# Designing an antibody Fv against a nuclear transport factor 2 family protein

The target is a nuclear transport factor 2 family protein, possibly a single domain of it: MSDFAGVQDVLRKYFDALYTCDVDLLAEVFHPRAIYATADETPPLYRDMPTYFEVVRGRTPPAASADPRRDIIDEIAFAGDNAAAARVRCTLGARDFVDLLTLVREDGRWRIIAKVFQIIEKG

The starting antibody Fv is: VH: EVQLQQSGAELVKPGASVKLSCKASGYTSTYYEMHWVKQRPGRGLEWIGRIMVSSDYAKYNEKFKSKATLTVDKPSSTAYMQLSSLTSEDSAVYYCARLDYRDGSGYFYWGQGTTLTVSS VL: QAVVTQESALTTSPGETVTLTCRSSTGALTGVHIANWVQEKPDHLFTGLIGGKGNRVPGVPARFSGSLIGNKAALTITGAQTEDEAIYFCALWYGNLYVFGGGTKLTVL

In silico complex, binder last:
Amino acid sequence: MSDFAGVQDVLRKYFDALYTCDVDLLAEVFHPRAIYATADETPPLYRDMPTYFEVVRGRTPPAASADPRRDIIDEIAFAGDNAAAARVRCTLGARDFVDLLTLVREDGRWRIIAKVFQIIEKG
Amino acid sequence: EVQLQQSGAELVKPGASVKLSCKASGYTSTYYEMHWVKQRPGRGLEWIGRIMVSSDYAKYNEKFKSKATLTVDKPSSTAYMQLSSLTSEDSAVYYCARLDYRDGSGYFYWGQGTTLTVSS
Amino acid sequence: QAVVTQESALTTSPGETVTLTCRSSTGALTGVHIANWVQEKPDHLFTGLIGGKGNRVPGVPARFSGSLIGNKAALTITGAQTEDEAIYFCALWYGNLYVFGGGTKLTVL
């Protein structure tokens, strides 16, 4: 009934995509209409997927220096068969992130439709 | 410490496919990449591709995209490389090389190699 | 398109210090170029020596050291021994892929 495995597979790809800055993989897990938002920057960031993907493409990936990974799935909650929310955490270089992700399932495929997140600087 | 055991030598005919394996023993983790490398005499080392075990996501050297398919079986800690439509150009020694990034060491651990001979 | 260049051959003697180098065709090496060093001995015996952070792989003798000097990666063998006769490859990371150098055949006479 609840497709925890399907959502977990998307989240693992999401973590790998961020660790390697692999935009092709990132595009596999994000819905084209997805939103990206954080109020932890000044000014707050609101991005569509083309803009977000260009930012990720320009980053130096944590994988380049084989940085330690701490990827955590805190919770997955379902609303029926086709909607899910996940709270996840990861470390990318000197920054920690707490992501609130909303996912939709269309034609048996889960994709992230919203990423709203906290940025934690480690100094 | 991680040890990699590769499958034994293969003698195959042109046009066939072969599946090479690379089994990790010792410390087991899903936070690693398995890389595959081809060595022919006089040609040095060629990087074929890598697979990220956590997501099963593979990336390939463009030269090998139509030749190689990388997979992993997490329960057995075994990575596989399938080579298709074999020709004499595929005769080589093939290595797996594991890069663990859970502890941030950045080390490659190499398998012993598998000799593939493609002969009619 | 990147090409990684190493000396094709070097000769040293037991007890001497020898340095092998590794260069990128794309320019000076930076912190995003992760260099790894690997030794090939007869019968296709590959042993990792230096990891991407310049760290020696556990079990590798202390005479092996890696550095990023200026525009190049370097492998230094301080006090070479006869068993160090081998082929040495460097591999440079270019974001999504590794590129190997052609290898340096080290002879220890």

Binder residues carry the prefix H: (heavy chain) or L: (light chain), and unprefixed residues belong to the target. Numbering runs sequentially along each chain and follows no antibody scheme. All structures and binding outcomes here come from computation, not from experiment.

The site has two parts. CDR-H2 faces a largely helical stretch from Arg12 to Leu25, where H:Lys59 forms salt bridges with Asp22 and Asp24. CDR-H1, CDR-H3 and the light chain meet a second stretch, from Thr60 to Arg69, which includes a short, alanine-rich helical turn. Each variant is built on the current lead, the best design so far, and compared with it.

## 1. H:Ser54, H:Tyr101 and L:Gly95

The first variant changes H:serine 54 to valine, H:tyrosine 101 to lysine and L:glycine 95 to arginine. In the starting design, the serine hydrogen-bonds to Asp16 and the glycine grazes Pro61. The tyrosine lies against Tyr19, Ala66 and Arg69, and hydrogen-bonds to that arginine.

Predicted binding is reduced, and the variant has no reliable placement on the target. Valine lacks the serine's hydroxyl, and lysine would bring positive charge near Arg69, but neither effect is isolated. The starting design remains the lead.

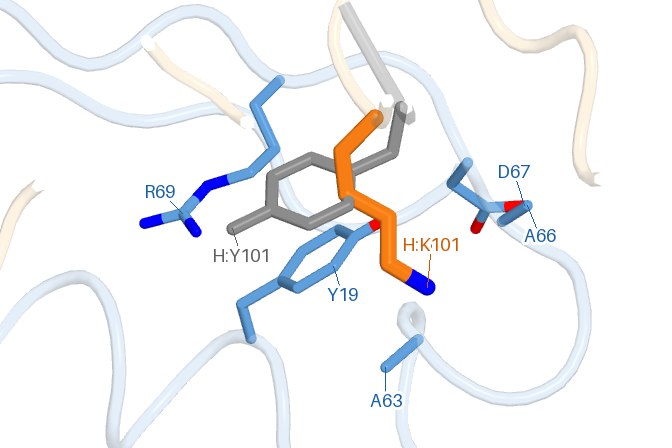
H:tyrosine 101 to lysine near Tyr19, Ala66 and Arg69, with the old side chain gray, the new one orange and target residues blue. Only one of the repeated predictions is pictured each time, with dashes for its possible hydrogen bonds; the discussion ignores those that don't recur across predictions.

## 2. H:Tyr57

The single substitution is H:tyrosine 57 to isoleucine, at a CDR-H2 position that rests on Leu25.

Computed binding goes down sharply, and the pose becomes uncertain. Hydrophobicity alone seems insufficient here: the shorter, branched isoleucine probably cannot match the ring's reach and flat face. The tyrosine stays.

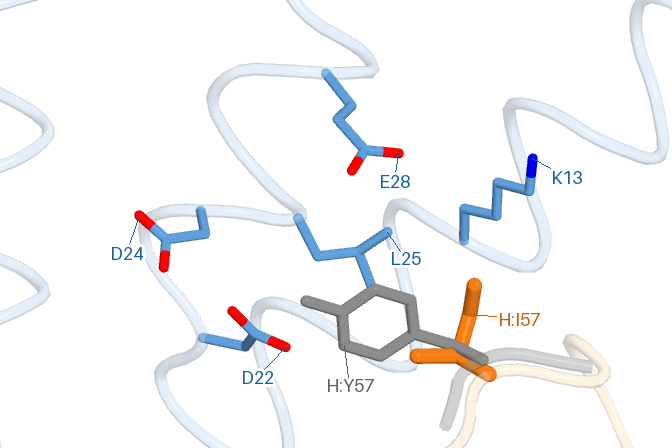
H:tyrosine 57 to isoleucine, with Asp22, Asp24, Leu25 and Glu28.

## 3. H:Met52, H:Gly106 and L:Trp93

This variant combines H:methionine 52 to phenylalanine, H:glycine 106 to proline and L:tryptophan 93 to tyrosine. The methionine contacts Asp16 and Thr20, the glycine brushes Ala66, and the tryptophan sits against Ala64.

Predicted binding is weaker, so the lead stands. H:Phe52 keeps the methionine's partners, H:Pro106 meets Ala66 and Pro68, and L:Tyr93 covers Pro61, Ala63 and Ala64. Further contacts appear elsewhere, but H:Ser54 loses its hydrogen bond to Asp16, and H:Ser55 loses its backbone hydrogen bond and packing there. The added contacts apparently do not make up for a loosened hold on Asp16.

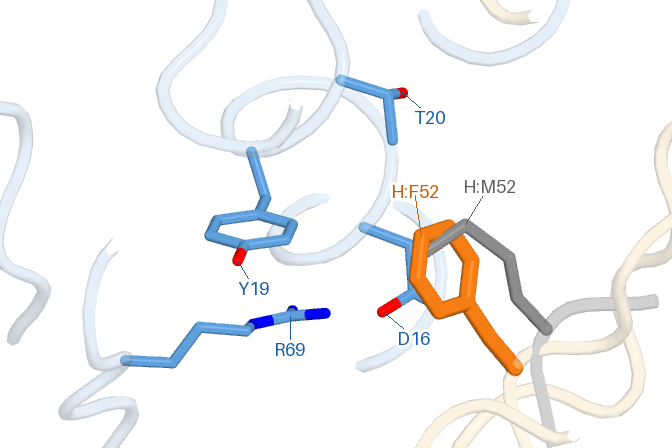
H:methionine 52 to phenylalanine, with Asp16, Tyr19, Thr20 and Arg69.

## 4. H:Tyr31, H:Ser54 and L:Lys53

Here the substitutions are H:tyrosine 31 to serine, H:serine 54 to glycine and L:lysine 53 to glutamate. The original residues lean on Arg69, hydrogen-bond to Asp16 and touch Ser65, respectively.

The modelled interface deteriorates severely, leaving no trustworthy pose, and the variant is dropped. Losing a ring, losing a hydroxyl and reversing a charge could each contribute.

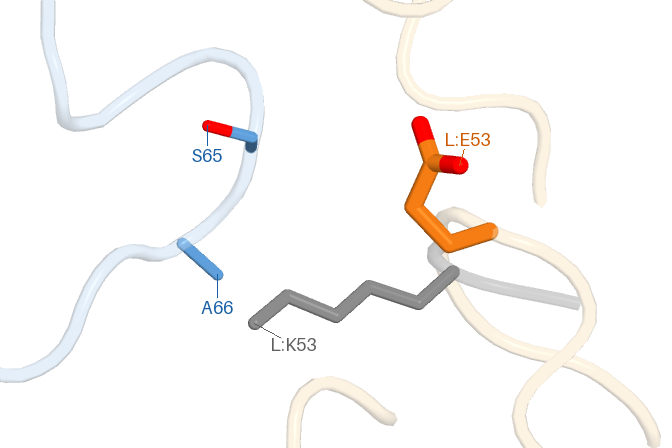
L:lysine 53 to glutamate, overlaid on the lead's pose beside Ser65 and Ala66.

## 5. H:Gly104, L:Val57 and L:Asn96

Next come H:glycine 104 to tyrosine, L:valine 57 to threonine and L:asparagine 96 to threonine. The glycine, in CDR-H3, only skims Ala66 and Pro68, and neither light-chain residue has a steady partner on the target.

Predicted binding is improved, and all three substitutions enter the current lead. H:Tyr104 packs against Asp67 and Pro68 and forms a backbone-to-backbone hydrogen bond with Ala66. L:Thr96 just reaches Asp24, while L:Thr57 stays out of contact. H:Arg50 gains a salt bridge to Asp22, although the H:Tyr101 hydrogen bond to Arg69 and the L:Trp93 contact with Ala64 disappear.

Aromatic rings often stack well on proline, which makes H:Tyr104 a plausible source of the gain, but it is not tested alone.

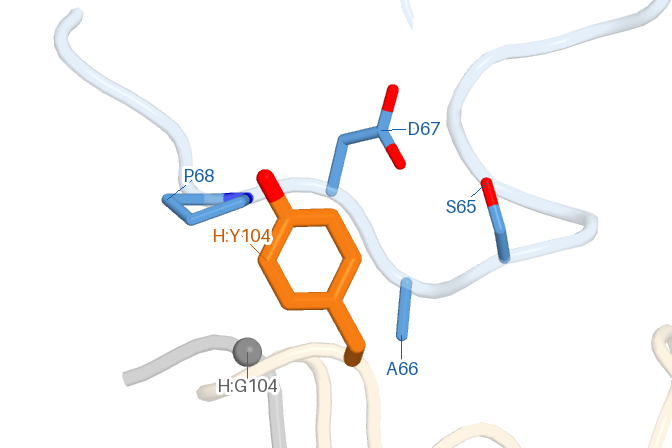
H:glycine 104 to tyrosine, with Ser65, Ala66, Asp67 and Pro68.

## 6. L:His33

This variant changes L:histidine 33 to glutamine, at a CDR-L1 position with no lasting target contact.

Predicted binding is essentially unchanged. The glutamine finds no steady partner either, which probably explains the indifference. The current lead keeps its histidine.

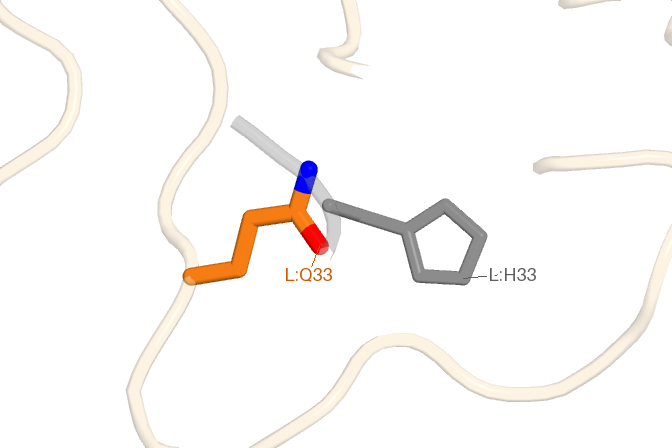
L:histidine 33 to glutamine, with the lead overlaid on the variant's pose and no target residue close enough to draw.

## 7. H:Tyr57

The ring that lies on Leu25 is now exchanged for a small amide: H:tyrosine 57 to asparagine.

Predicted binding is much weaker, with no dependable binding mode, and the substitution is discarded. Nonpolar isoleucine and polar asparagine both fall short, suggesting that this position needs the size and shape of an aromatic ring.

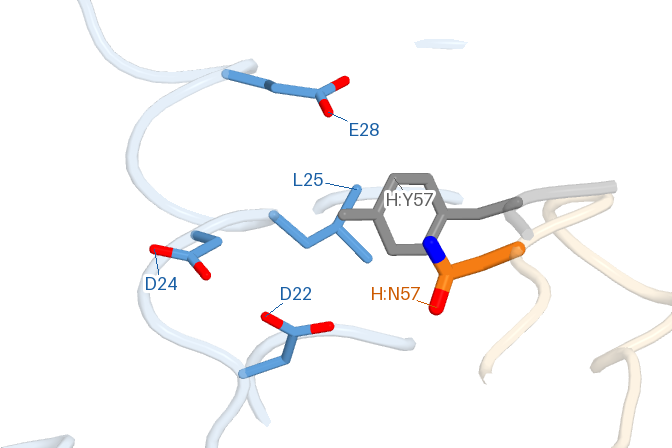
H:tyrosine 57 to asparagine, with Asp22, Asp24, Leu25 and Glu28.

## 8. H:Ser55

The substitution is H:serine 55 to lysine. In the current lead, this serine nestles against Arg12, Lys13 and Asp16, hydrogen-bonding to Asp16 through both backbone and side chain.

Computed binding goes down steeply, and the model cannot place the Fv with confidence. Lysine might pair with an aspartate in another setting, but here it is probably too long for the space and would sit beside two positive residues. The serine is retained.

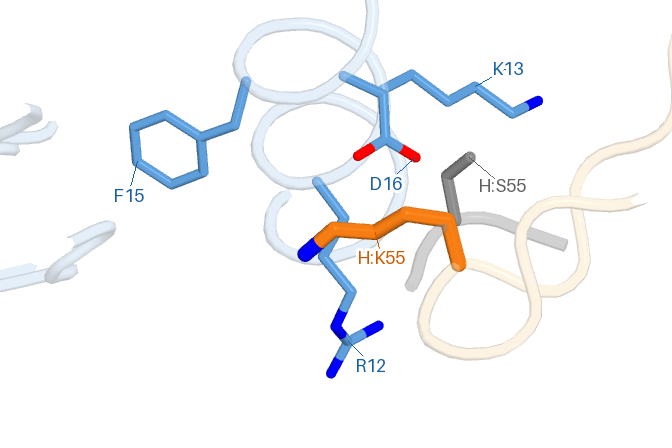
H:serine 55 to lysine, overlaid on the lead's pose near Arg12, Lys13 and Asp16.

## 9. H:Ser54, L:Gly52 and L:Thr96

This variant makes three changes: H:serine 54 to asparagine, L:glycine 52 to aspartate and L:threonine 96 to arginine. The serine hydrogen-bonds to Asp16, while the glycine and threonine have glancing contacts with Ala64 and Asp24, respectively.

Predicted binding is greatly reduced and the pose is unresolved, so nothing is carried forward. Valine, glycine and asparagine at H:54 have each appeared in a poorer variant. That pattern fits a need for a small hydroxyl beside Asp16, though other substitutions accompany each one.

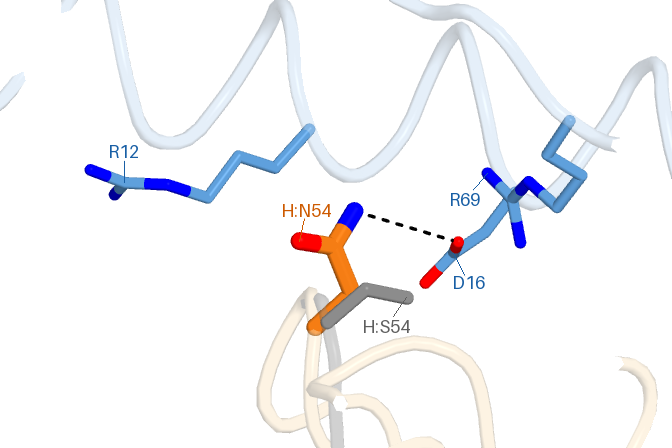
H:serine 54 to asparagine, with Arg12, Asp16 and Arg69.

## 10. H:Ser55, H:Asp103 and L:Ile34

The substitutions are H:serine 55 to asparagine, H:aspartate 103 to arginine and L:isoleucine 34 to lysine. The serine bonds to Asp16 beside Arg12 and Lys13, the aspartate lightly touches Ala66, and the isoleucine rests on Ala64.

The modelled interface deteriorates badly, no credible pose emerges, and the lead stays. Asparagine, like lysine, may be too large at H:55. Placing long, charged side chains near alanines could also be costly.

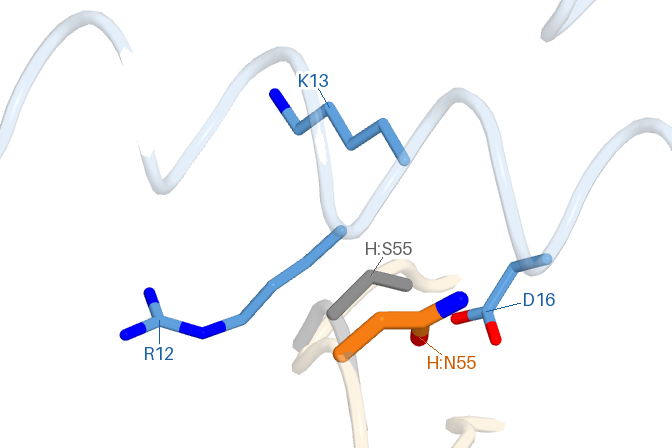
H:serine 55 to asparagine, overlaid on the lead's pose near Arg12, Lys13 and Asp16.

## 11. H:Tyr31, H:Tyr57 and H:Tyr101

This variant changes H:tyrosine 31 to arginine, H:tyrosine 57 to glutamine and H:tyrosine 101 to phenylalanine. The first ring contacts Arg69, the second Leu25, and the third Tyr19, Ala63 and Ala66.

Predicted binding is far weaker, the placement is doubtful, and all three tyrosines stay. Losing the ring at H:57 may be explanation enough, and H:Arg31 could also repel Arg69. The result therefore says little about phenylalanine at H:101.

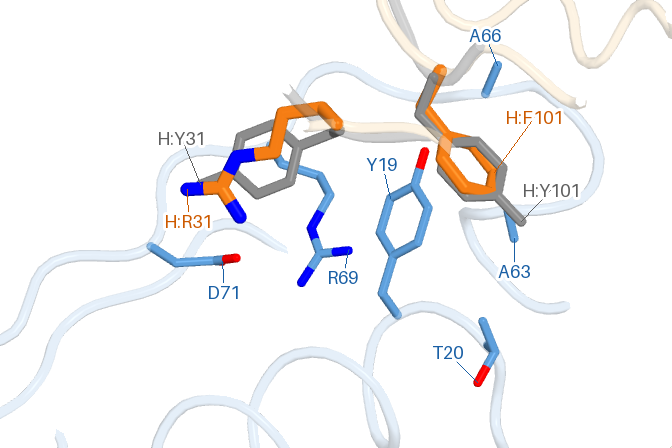
H:tyrosine 101 to phenylalanine and H:tyrosine 31 to arginine, overlaid on the lead's pose near Tyr19, Ala63, Ala66 and Arg69.

## 12. H:Tyr31, H:Tyr104 and L:Val32

Here the changes are H:tyrosine 31 to tryptophan, H:tyrosine 104 to phenylalanine and L:valine 32 to isoleucine. H:Tyr31 lies on Arg69, and H:Tyr104 contacts Asp67 and Pro68 while bonding to the Ala66 backbone. The valine skirts Arg57 through Pro61.

Computed binding goes down heavily, without a convincing pose, and the variant is set aside. Each substitution is chemically conservative, and the contacts do not reveal whether extra bulk or the missing hydroxyl is responsible.

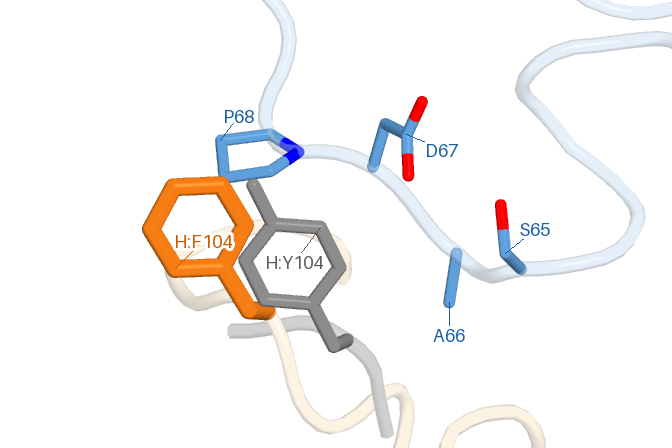
H:tyrosine 104 to phenylalanine, with Ser65, Ala66, Asp67 and Pro68.

## 13. H:Gly106

The lone substitution is H:glycine 106 to serine, at a CDR-H3 position in marginal contact with Ala66.

Predicted binding is much stronger, and this variant becomes the current lead. The contacts do not explain the gain: the serine still only brushes Ala66, and the H:Arg50 salt bridge to Asp22 is lost. Serine allows fewer backbone conformations than glycine and may steady the loop. Proline, also restrictive, appears here in the weaker variant 3, but alongside other changes.

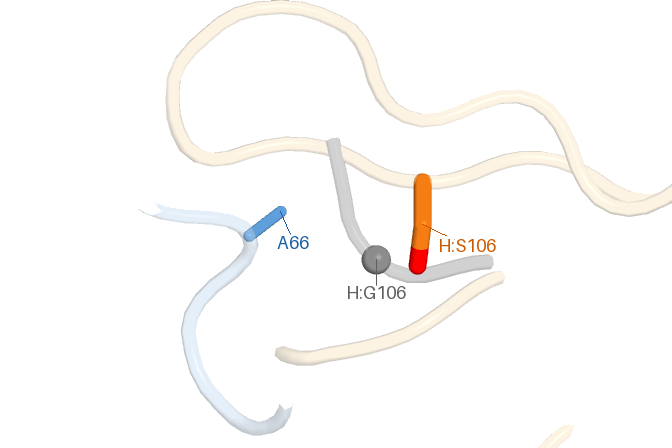
H:glycine 106 to serine, beside Ala66.

## 14. L:His33, L:Ile34 and L:Gly95

This variant combines L:histidine 33 to glutamine, L:isoleucine 34 to asparagine and L:glycine 95 to asparagine. Of the original residues, only the isoleucine has a steady contact, with Ala64.

The modelled interface improves, and all three substitutions are kept. L:Gln33 now packs against Pro61, L:Asn34 touches Ala64 only lightly, and L:Asn95 grazes Cys21. H:Lys59 also settles against Asp22. The glutamine alone is neutral in variant 6, so its new contact may depend on these companions or on H:Ser106. No single substitution can be credited.

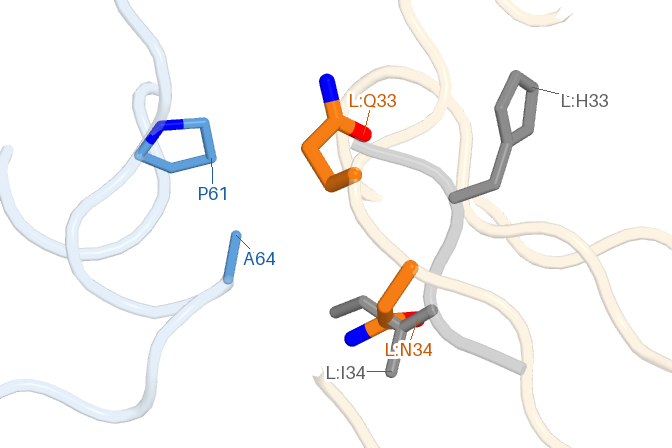
L:histidine 33 to glutamine and L:isoleucine 34 to asparagine, with Pro61 and Ala64.

## The resulting design

Variant 14 is the best design overall: VH: EVQLQQSGAELVKPGASVKLSCKASGYTSTYYEMHWVKQRPGRGLEWIGRIMVSSDYAKYNEKFKSKATLTVDKPSSTAYMQLSSLTSEDSAVYYCARLDYRDYSSYFYWGQGTTLTVSS VL: QAVVTQESALTTSPGETVTLTCRSSTGALTGVQNANWVQEKPDHLFTGLIGGKGNRTPGVPARFSGSLIGNKAALTITGAQTEDEAIYFCALWYNTLYVFGGGTKLTVL

It differs from the start by H:Tyr104, H:Ser106, L:Gln33, L:Asn34, L:Thr57, L:Asn95 and L:Thr96. Its predicted binding is far stronger, and its interface is modelled with confidence.

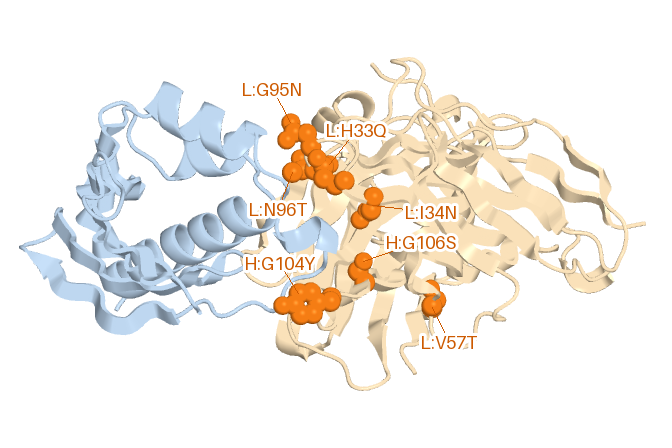
The final complex, with the target pale blue, the binder pale orange and side chains that differ from the start as orange spheres.

## What this target wants from a binder

Along the helical stretch, the predictions favor preserving CDR-H2. Single substitutions give the clearest support to an aromatic ring at H:57 over Leu25 and a small serine at H:55 bonded to Asp16. H:Ser54 adds another hydrogen bond to Asp16, H:Met52 covers Asp16 and Thr20, and H:Lys59 supplies positive charge to Asp22 and Asp24.

Along the second stretch, the favored design presents aromatic side chains: H:Tyr31 on Arg69, H:Tyr101 on Tyr19, Ala63 and Ala66, H:Tyr104 on Asp67 and Pro68, and L:Trp93 on Pro61, Ala63 and Ala64. Serine is strongly preferred to glycine at H:106, and neutral polar residues are accommodated at L:33, L:34, L:95 and L:96.

The predictions argue against removing the ring at H:57 or putting a long, positive side chain at H:55. Less directly, they disfavor replacing H:Ser54 or H:Tyr31, adding positive charge near Arg69, and gaining packing elsewhere at the expense of the hydrogen bonds to Asp16.